Substitutions in a minibinder against a cellobiose-specific PTS IIA component

The surface covered by this binder is mostly helical, with exposed methionine, isoleucine and leucine side chains among acidic residues, histidines and an arginine. It belongs to the cellobiose-specific IIA component of a phosphotransferase system (PTS) from Bacillota. Every structure described here, and every gain or loss, is a computational estimate rather than a measurement.

Target sequence: MDIEEIVMSIIINSGEARAFAYEALRKVRSGDYQEAEINALLDKANDAIGQAHETQTALLHKEASGESILISILFVHAQDHLMTSISEKNLIIEMIEMTKMIHTLAGKLTKGGNDHD

Starting minibinder, 65 residues: PTREELRERFLDWIIKLFKAGDYDSALVVAEYFRETMGNIPVEELIRDLGKKDPEAARLYRRLVQ

The two are predicted to dock like this:
Amino acid sequence: MDIEEIVMSIIINSGEARAFAYEALRKVRSGDYQEAEINALLDKANDAIGQAHETQTALLHKEASGESILISILFVHAQDHLMTSISEKNLIIEMIEMTKMIHTLAGKLTKGGNDHD
Amino acid sequence: PTREELRERFLDWIIKLFKAGDYDSALVVAEYFRETMGNIPVEELIRDLGKKDPEAARLYRRLVQ
């Protein structure tokens, strides 16, 4: 397994994790979703982050053992992309919960307005 | 891996990033590829991407201008 493939695996898995998390948020915002669907998308996001993190750990171990890392710019992008994808996924999880609360509140306001004759 | 094999892998990686909507990564990887594989002109990469995925080539052209 060469360095380019390792670094690209981190980049690709990080991007996929972010994409899965944003898809989950988009579906919740639309109001047309099943809980199982959202959970499956978030599970896919977590799995992708886990793969990227394991690959990142393997690469850092190679560097610590004395191997040269020849792709410093691409390596920096990979690390940056992983960290930002983790951060965005965590924020998206909070946004999903906030959106569900908004849907519930909007429903109460609509039903509360119809309590009168 | 041979130079030709690595070239094909990078083209496929760039296309995959565009299809995933990861445009920032696609641009960084494209720039890395062009510099490390013989200072490839932007127009040449656009043509090579277009042979594999015309939409990826169109997106790349738009984003590098």

In the binder's first helix, Arg9 forms salt bridges with target Asp2 and Glu5, while Phe10, Trp13, Lys16 and Leu17 cover target Glu4, Glu5, Met8, Ile11 and Ile12. Asp22, in the following loop, hydrogen bonds to target His81. In the second helix, Ser25 hydrogen bonds to target His77 and His81, and binder Val28, Val29 and Tyr32 rest against target His77, Met8 and Leu74, respectively. Substitutions are always in the binder, and each step is built on and compared with the best design so far.

Step 1 changes leucine 17 to valine and aspartate 24 to serine, and is computed to be unfavorable. Leu17 lies against target Ile11, whereas Asp24, in the second helix, has no lasting contact. The variant cannot be placed reliably on the target, so it is only an inference that valine is too short for this hydrophobic patch.

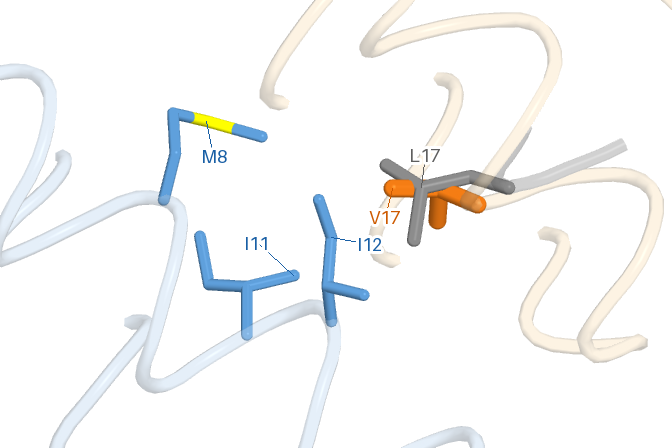
Leucine 17 to valine, with the old side chain in gray, the new one in orange, and target Met8, Ile11 and Ile12 in blue. Here and below, any dashes link polar atoms that lie close in one sampled model; the discussion ignores those that don't recur across predictions.

In step 2, tryptophan 13 to histidine with leucine 17 to tryptophan is computed to be strongly unfavorable. Trp13 spans target Glu4, Glu5, Met8 and Ile12, beside the contact of Leu17 with target Ile11. No dependable complex emerges; histidine may cover too little surface, or tryptophan may crowd position 17.

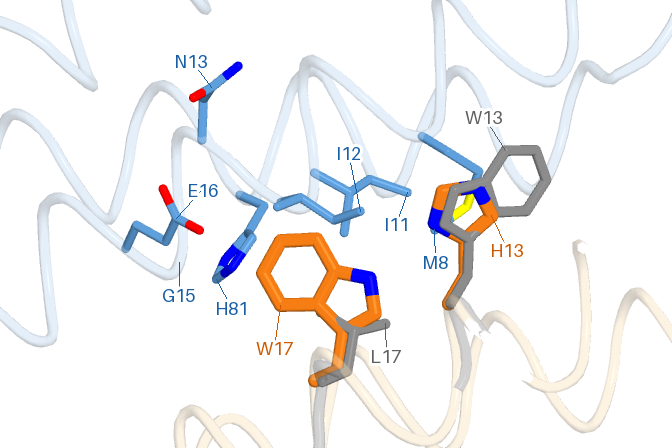
Tryptophan 13 to histidine and leucine 17 to tryptophan, overlaid on the earlier pose near target Met8, Ile11 and Ile12.

Step 3 pairs alanine 20 to isoleucine with methionine 37 to glycine, and the result is computed to be favorable. In the first helix, Ala20 only grazes target Ala19, but Ile20 settles against target Gly15 and Glu16, and binder Lys16 gains a salt bridge to that glutamate. The larger side chain plausibly fills space above the target's glycine. Position 37, in the second helix, has no steady contact before or after, although its contribution cannot be excluded. Both substitutions are carried forward.

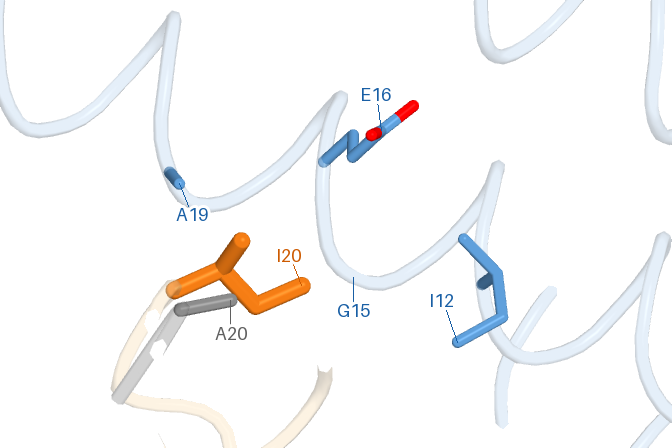
Alanine 20 to isoleucine, beside target Gly15, Glu16 and Ala19.

Phenylalanine 10 to valine and serine 25 to asparagine, in step 4, are computed to be unfavorable. Phe10 touches target Glu4, Met8 and Leu74, all of which Val10 gives up. Asn25 keeps the hydrogen bonds to target His77 and His81 and also reaches target Ile11. The missing ring therefore seems the likelier cause, even though binder Phe33 now meets target Leu74.

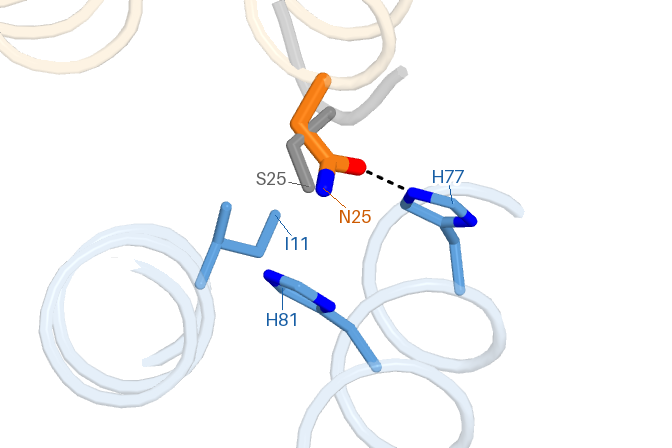
Serine 25 to asparagine, with target Ile11, His77 and His81.

Step 5 introduces leucine 6 to glutamate and lysine 16 to glycine, with an unfavorable computed effect. Where Leu6, in the first helix, rests on target Glu4, Glu6 brings like charges together. Gly16 loses the lysine's contact with target Ile12 and its salt bridge to target Glu16. Either change could outweigh a new salt bridge from binder Arg9 to target Glu4.

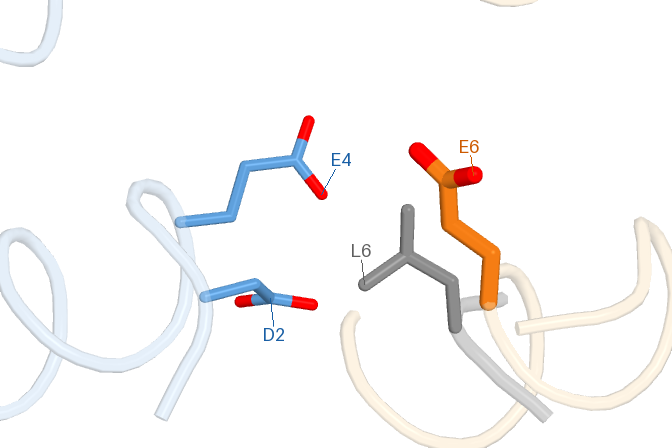
Leucine 6 to glutamate, near target Asp2 and Glu4.

For step 6, arginine 9 to glutamate and phenylalanine 10 to leucine, the computed outcome is strongly unfavorable. Arg9 pairs with target Glu5, and Phe10 lies on target Glu4, Met8 and Leu74. The variant's placement is uncertain, but a carboxylate would be expected to repel this acidic patch, and leucine offers less surface than the ring.

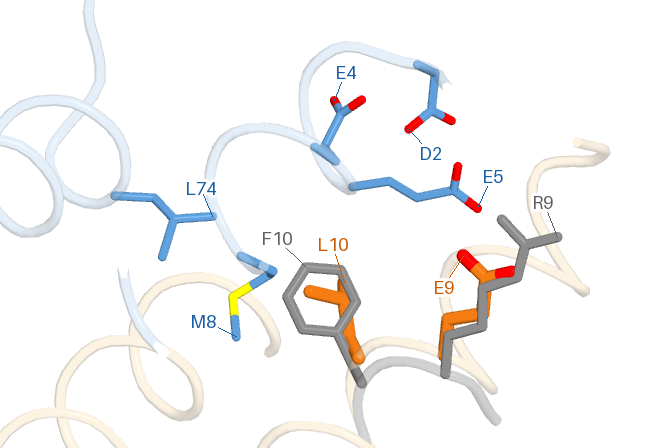
Arginine 9 to glutamate and phenylalanine 10 to leucine, with target Asp2, Glu4, Glu5, Met8 and Leu74.

Step 7, arginine 9 to histidine with lysine 16 to leucine, is computed to be highly unfavorable. The original residues form salt bridges with target Glu5 and Glu16, respectively. Without a trustworthy model of the variant, loss of positive charge is a plausible but unconfirmed explanation.

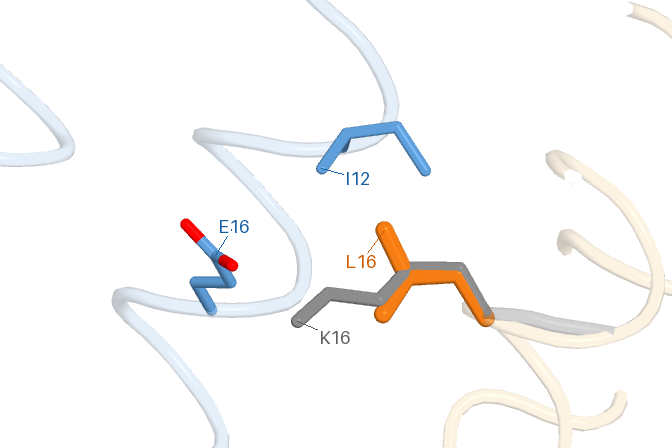
Lysine 16 to leucine, overlaid on the earlier pose beside target Ile12 and Glu16.

Step 8 combines phenylalanine 10 to leucine, tryptophan 13 to tyrosine and isoleucine 20 to alanine, and is computed to be unfavorable. Leu10 and Ala20 keep none of their predecessors' steady contacts, while Tyr13 touches target Met8 and Ile12 in place of Glu5 and Met8. Binder Lys16 loses its salt bridge, and binder Leu17 leaves target Ile11 and Ile12, suggesting a looser first helix overall.

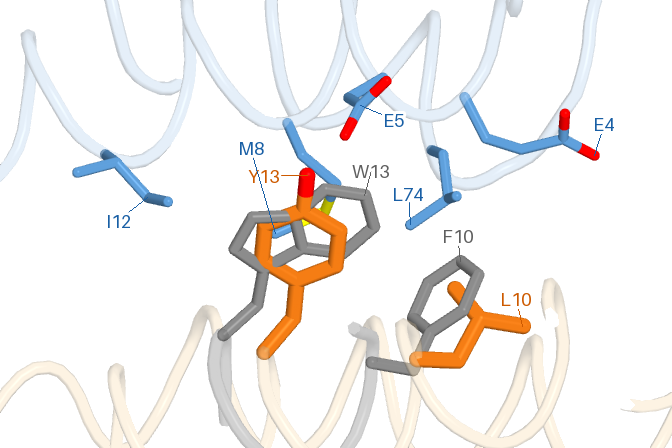
Tryptophan 13 to tyrosine and phenylalanine 10 to leucine, with target Glu4, Glu5, Met8, Ile12 and Leu74.

In step 9, aspartate 22 to phenylalanine, valine 28 to leucine and tyrosine 32 to asparagine are together computed to be strongly unfavorable. Beforehand, Asp22 hydrogen bonds to target His81, Val28 touches target His77, and Tyr32 covers target Leu74. Phenylalanine cannot supply that hydrogen bond, but no reliable arrangement is found and the cause remains open.

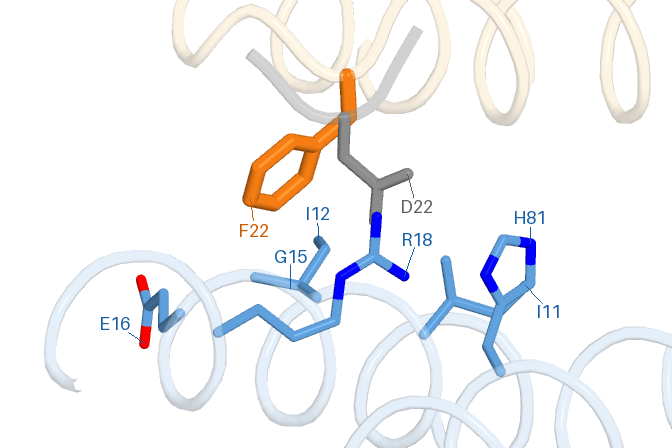
Aspartate 22 to phenylalanine, near target Gly15, Arg18 and His81.

Step 10 changes leucine 6 to arginine and tryptophan 13 to tyrosine, a pair computed to be favorable. Arg6 replaces simple packing against target Glu4 with a salt bridge, and binder Tyr32 now touches and hydrogen bonds to the same glutamate. Tyr13 retains target Met8 but not Glu5. Better charge matching probably helps, although the substitutions are not tested apart. Both enter the best design so far.

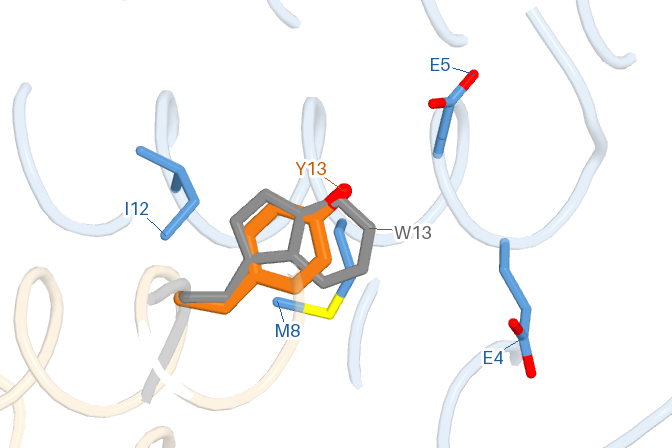
Tryptophan 13 to tyrosine, facing target Glu4, Glu5, Met8 and Ile12.

Leucine 17 to phenylalanine and isoleucine 20 to glutamine make up step 11, which is computed to be markedly unfavorable. Phe17 adds target Met8 to the leucine's contacts, but Gln20 leaves target Gly15 and only brushes Ile12 and Glu16. Binder Asp22 loses a salt bridge to target Arg18, and binder Ser25 its hydrogen bond to target His81. Altered packing may thus disturb the neighboring polar contacts.

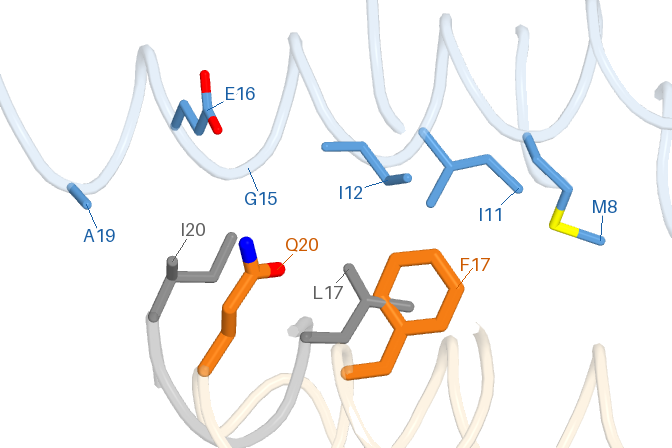
Leucine 17 to phenylalanine and isoleucine 20 to glutamine, along target Met8, Ile11, Ile12, Gly15 and Glu16.

Step 12 brings together phenylalanine 10 to leucine, leucine 17 to phenylalanine and tyrosine 32 to valine; its computed effect is strongly unfavorable. The original side chains collectively cover target Glu4, Met8, Ile11, Ile12 and Leu74. The new contacts cannot be assigned with confidence, though valine has no hydroxyl to continue the hydrogen bond to target Glu4.

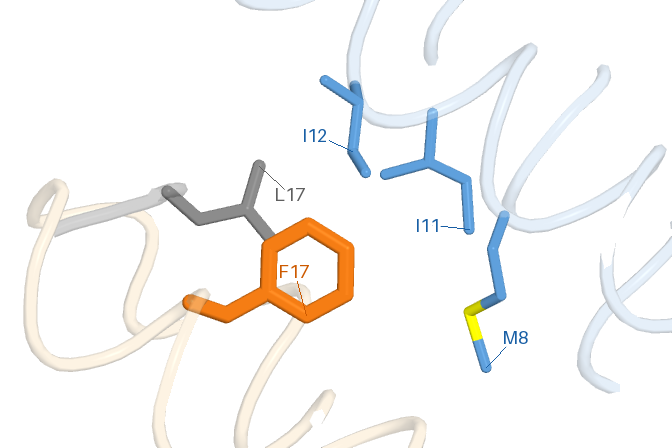
Leucine 17 to phenylalanine, beside target Met8, Ile11 and Ile12.

In step 13, arginine 6 to lysine with phenylalanine 10 to leucine is computed to be highly unfavorable. Lys6 merely skims target Asp2 and Glu4, without the arginine's salt bridge, and Leu10 keeps target Glu4 but loses Met8. Charge and hydrophobic character are conserved, which suggests that reach and shape also matter.

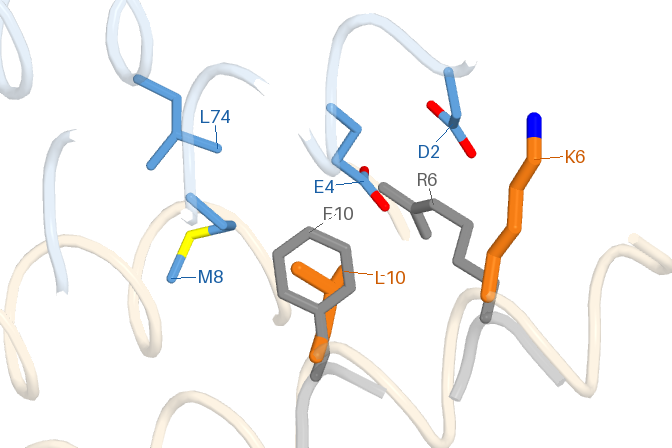
Phenylalanine 10 to leucine and arginine 6 to lysine, with target Asp2, Glu4, Met8 and Leu74.

Step 14, arginine 9 to glycine and tyrosine 13 to glutamate, is computed to be strongly unfavorable. Gly9 forfeits salt bridges to target Asp2 and Glu5 and may destabilize the helix. Glu13 still touches target Met8 and adds Ile12, but a carboxylate is probably a poor partner for these nonpolar residues.

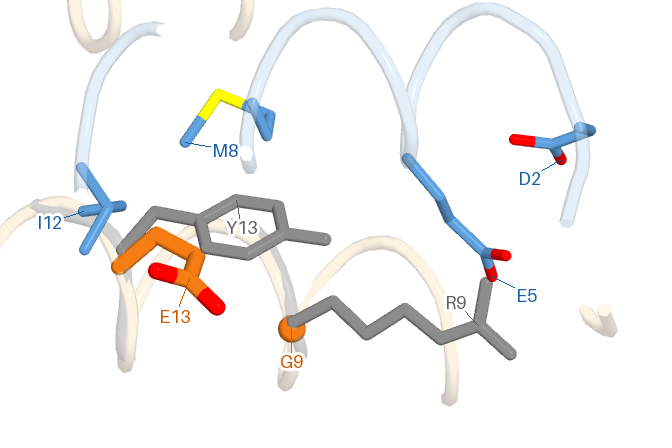
Tyrosine 13 to glutamate and arginine 9 to glycine, with target Asp2, Glu5, Met8 and Ile12.

With proline 1 to threonine and phenylalanine 10 to aspartate, step 15 is computed to be very unfavorable. The terminal Pro1 hardly reaches target Asp2, and Thr1 has no stable contact. The likelier cause is Asp10, which replaces a ring lying on target Glu4 and Met8 with a negative charge near that glutamate.

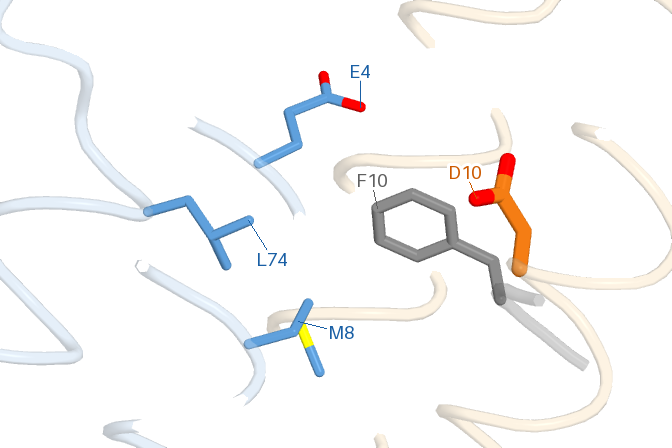
Phenylalanine 10 to aspartate, near target Glu4, Met8 and Leu74.

Step 16 changes tyrosine 13 to tryptophan, glutamate 31 to arginine and lysine 51 to glutamate, and is computed to be favorable. Tyr13 touches only target Met8, whereas Trp13 also covers target Glu5 and Ile12. Binder Arg9 gains a salt bridge to target Glu4, while binder Phe10, Lys16 and Tyr32 shed some packing. The broader ring is a plausible cause, but positions 31 and 51, in the second and third helices, could contribute despite having no steady target contact. All three substitutions are kept.

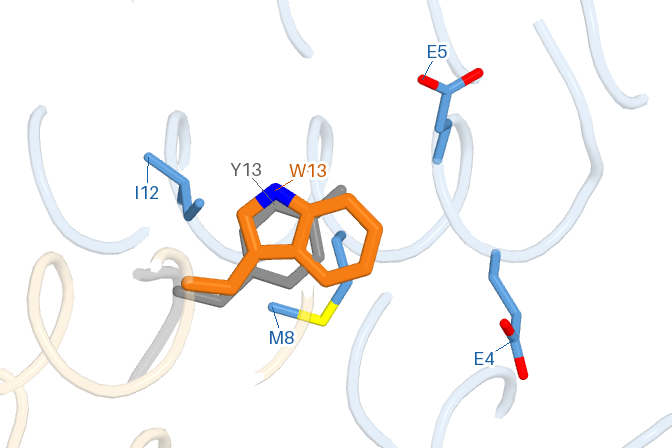
Tyrosine 13 to tryptophan, facing target Glu4, Glu5, Met8 and Ile12.

For step 17, arginine 6 to lysine and isoleucine 20 to serine, the computed result is unfavorable. Here Lys6 preserves the salt bridge to target Glu4, which points toward the small, polar Ser20 and its loss of target Gly15 and Glu16. Binder Lys16 also loses its salt bridge, and binder Trp13 and Leu17 part from target Ile12.

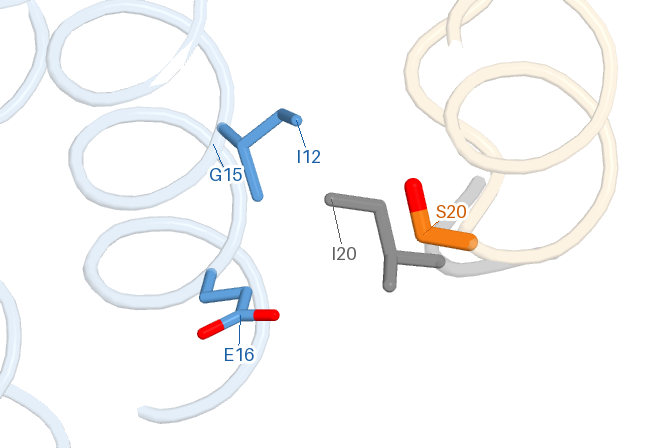
Isoleucine 20 to serine, beside target Ile12, Gly15 and Glu16.

Step 18 combines arginine 9 to histidine, tryptophan 13 to alanine and aspartate 22 to glutamine, a set computed to be strongly unfavorable. His9 and Ala13 touch only target Met8, giving up the salt bridges to the acidic patch and the cover over target Glu5 and Ile12. Gln22 trades a salt bridge with target Arg18 for packing and a hydrogen bond, and no longer bonds to target His81. Any of these losses could contribute.

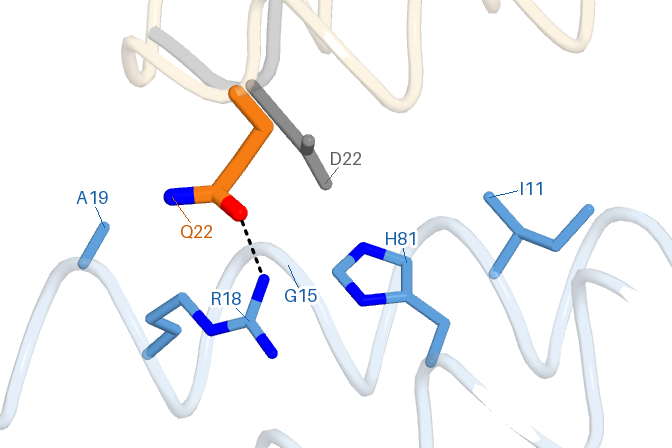
Aspartate 22 to glutamine, near target Gly15, Arg18 and His81.

In step 19, tryptophan 13 to lysine, lysine 16 to valine and isoleucine 20 to threonine are computed to be highly unfavorable. Lys13 still meets target Met8 and Ile12 and forms a salt bridge with target Glu5, but lacks the ring's broad face. Val16 keeps target Ile12 without bridging to Glu16, and Thr20 only skirts target Glu16 and Ala19. The new charge pair apparently cannot offset the losses.

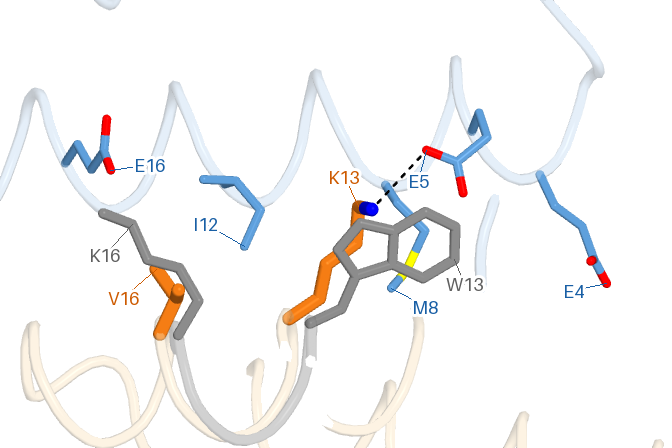
Tryptophan 13 to lysine and lysine 16 to valine, with target Glu5, Met8, Ile12 and Glu16.

The best design overall comes from step 16. It is computed to be far more favorable than the start, and its interface is predicted with confidence. It carries leucine 6 to arginine, alanine 20 to isoleucine, glutamate 31 to arginine, methionine 37 to glycine and lysine 51 to glutamate, with tryptophan back at position 13.

Final sequence: PTREERRERFLDWIIKLFKIGDYDSALVVARYFRETGGNIPVEELIRDLGEKDPEAARLYRRLVQ

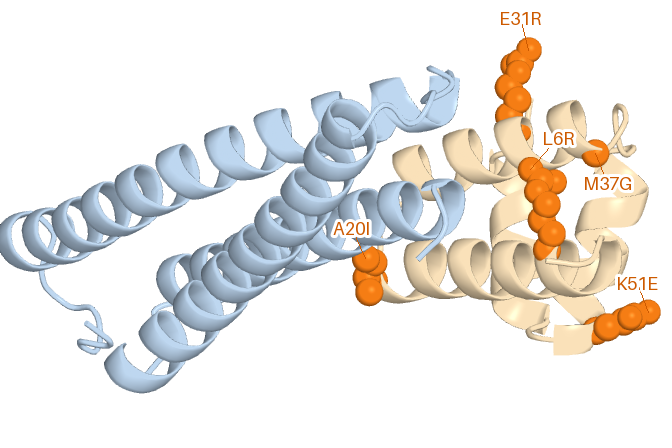
The final complex, with the target in pale blue, the binder in pale orange, and side chains that differ from the start as orange spheres.

Because every step combines substitutions, preferences at single positions remain inferences. The predictions favor positive charge opposite the target's acids: arginines at binder positions 6 and 9 for target Asp2, Glu4 and Glu5, and lysine at 16 for target Glu16. Along the same helix they favor phenylalanine at 10 against target Glu4 and Leu74, a large aromatic at 13, preferably tryptophan, over target Met8, leucine at 17 against target Ile11 and Ile12, and isoleucine at 20 over target Gly15. The favored design also keeps binder Asp22 and Ser25 as polar partners for target Arg18, His77 and His81, with binder Val28, Val29 and Tyr32 completing the packing. The predictions disfavor acidic side chains at binder positions 6, 9, 10 and 13, loss of the ring at 10, uncharged residues at 9, 16 or 22, valine or aromatics at 17, and small or polar residues at 20.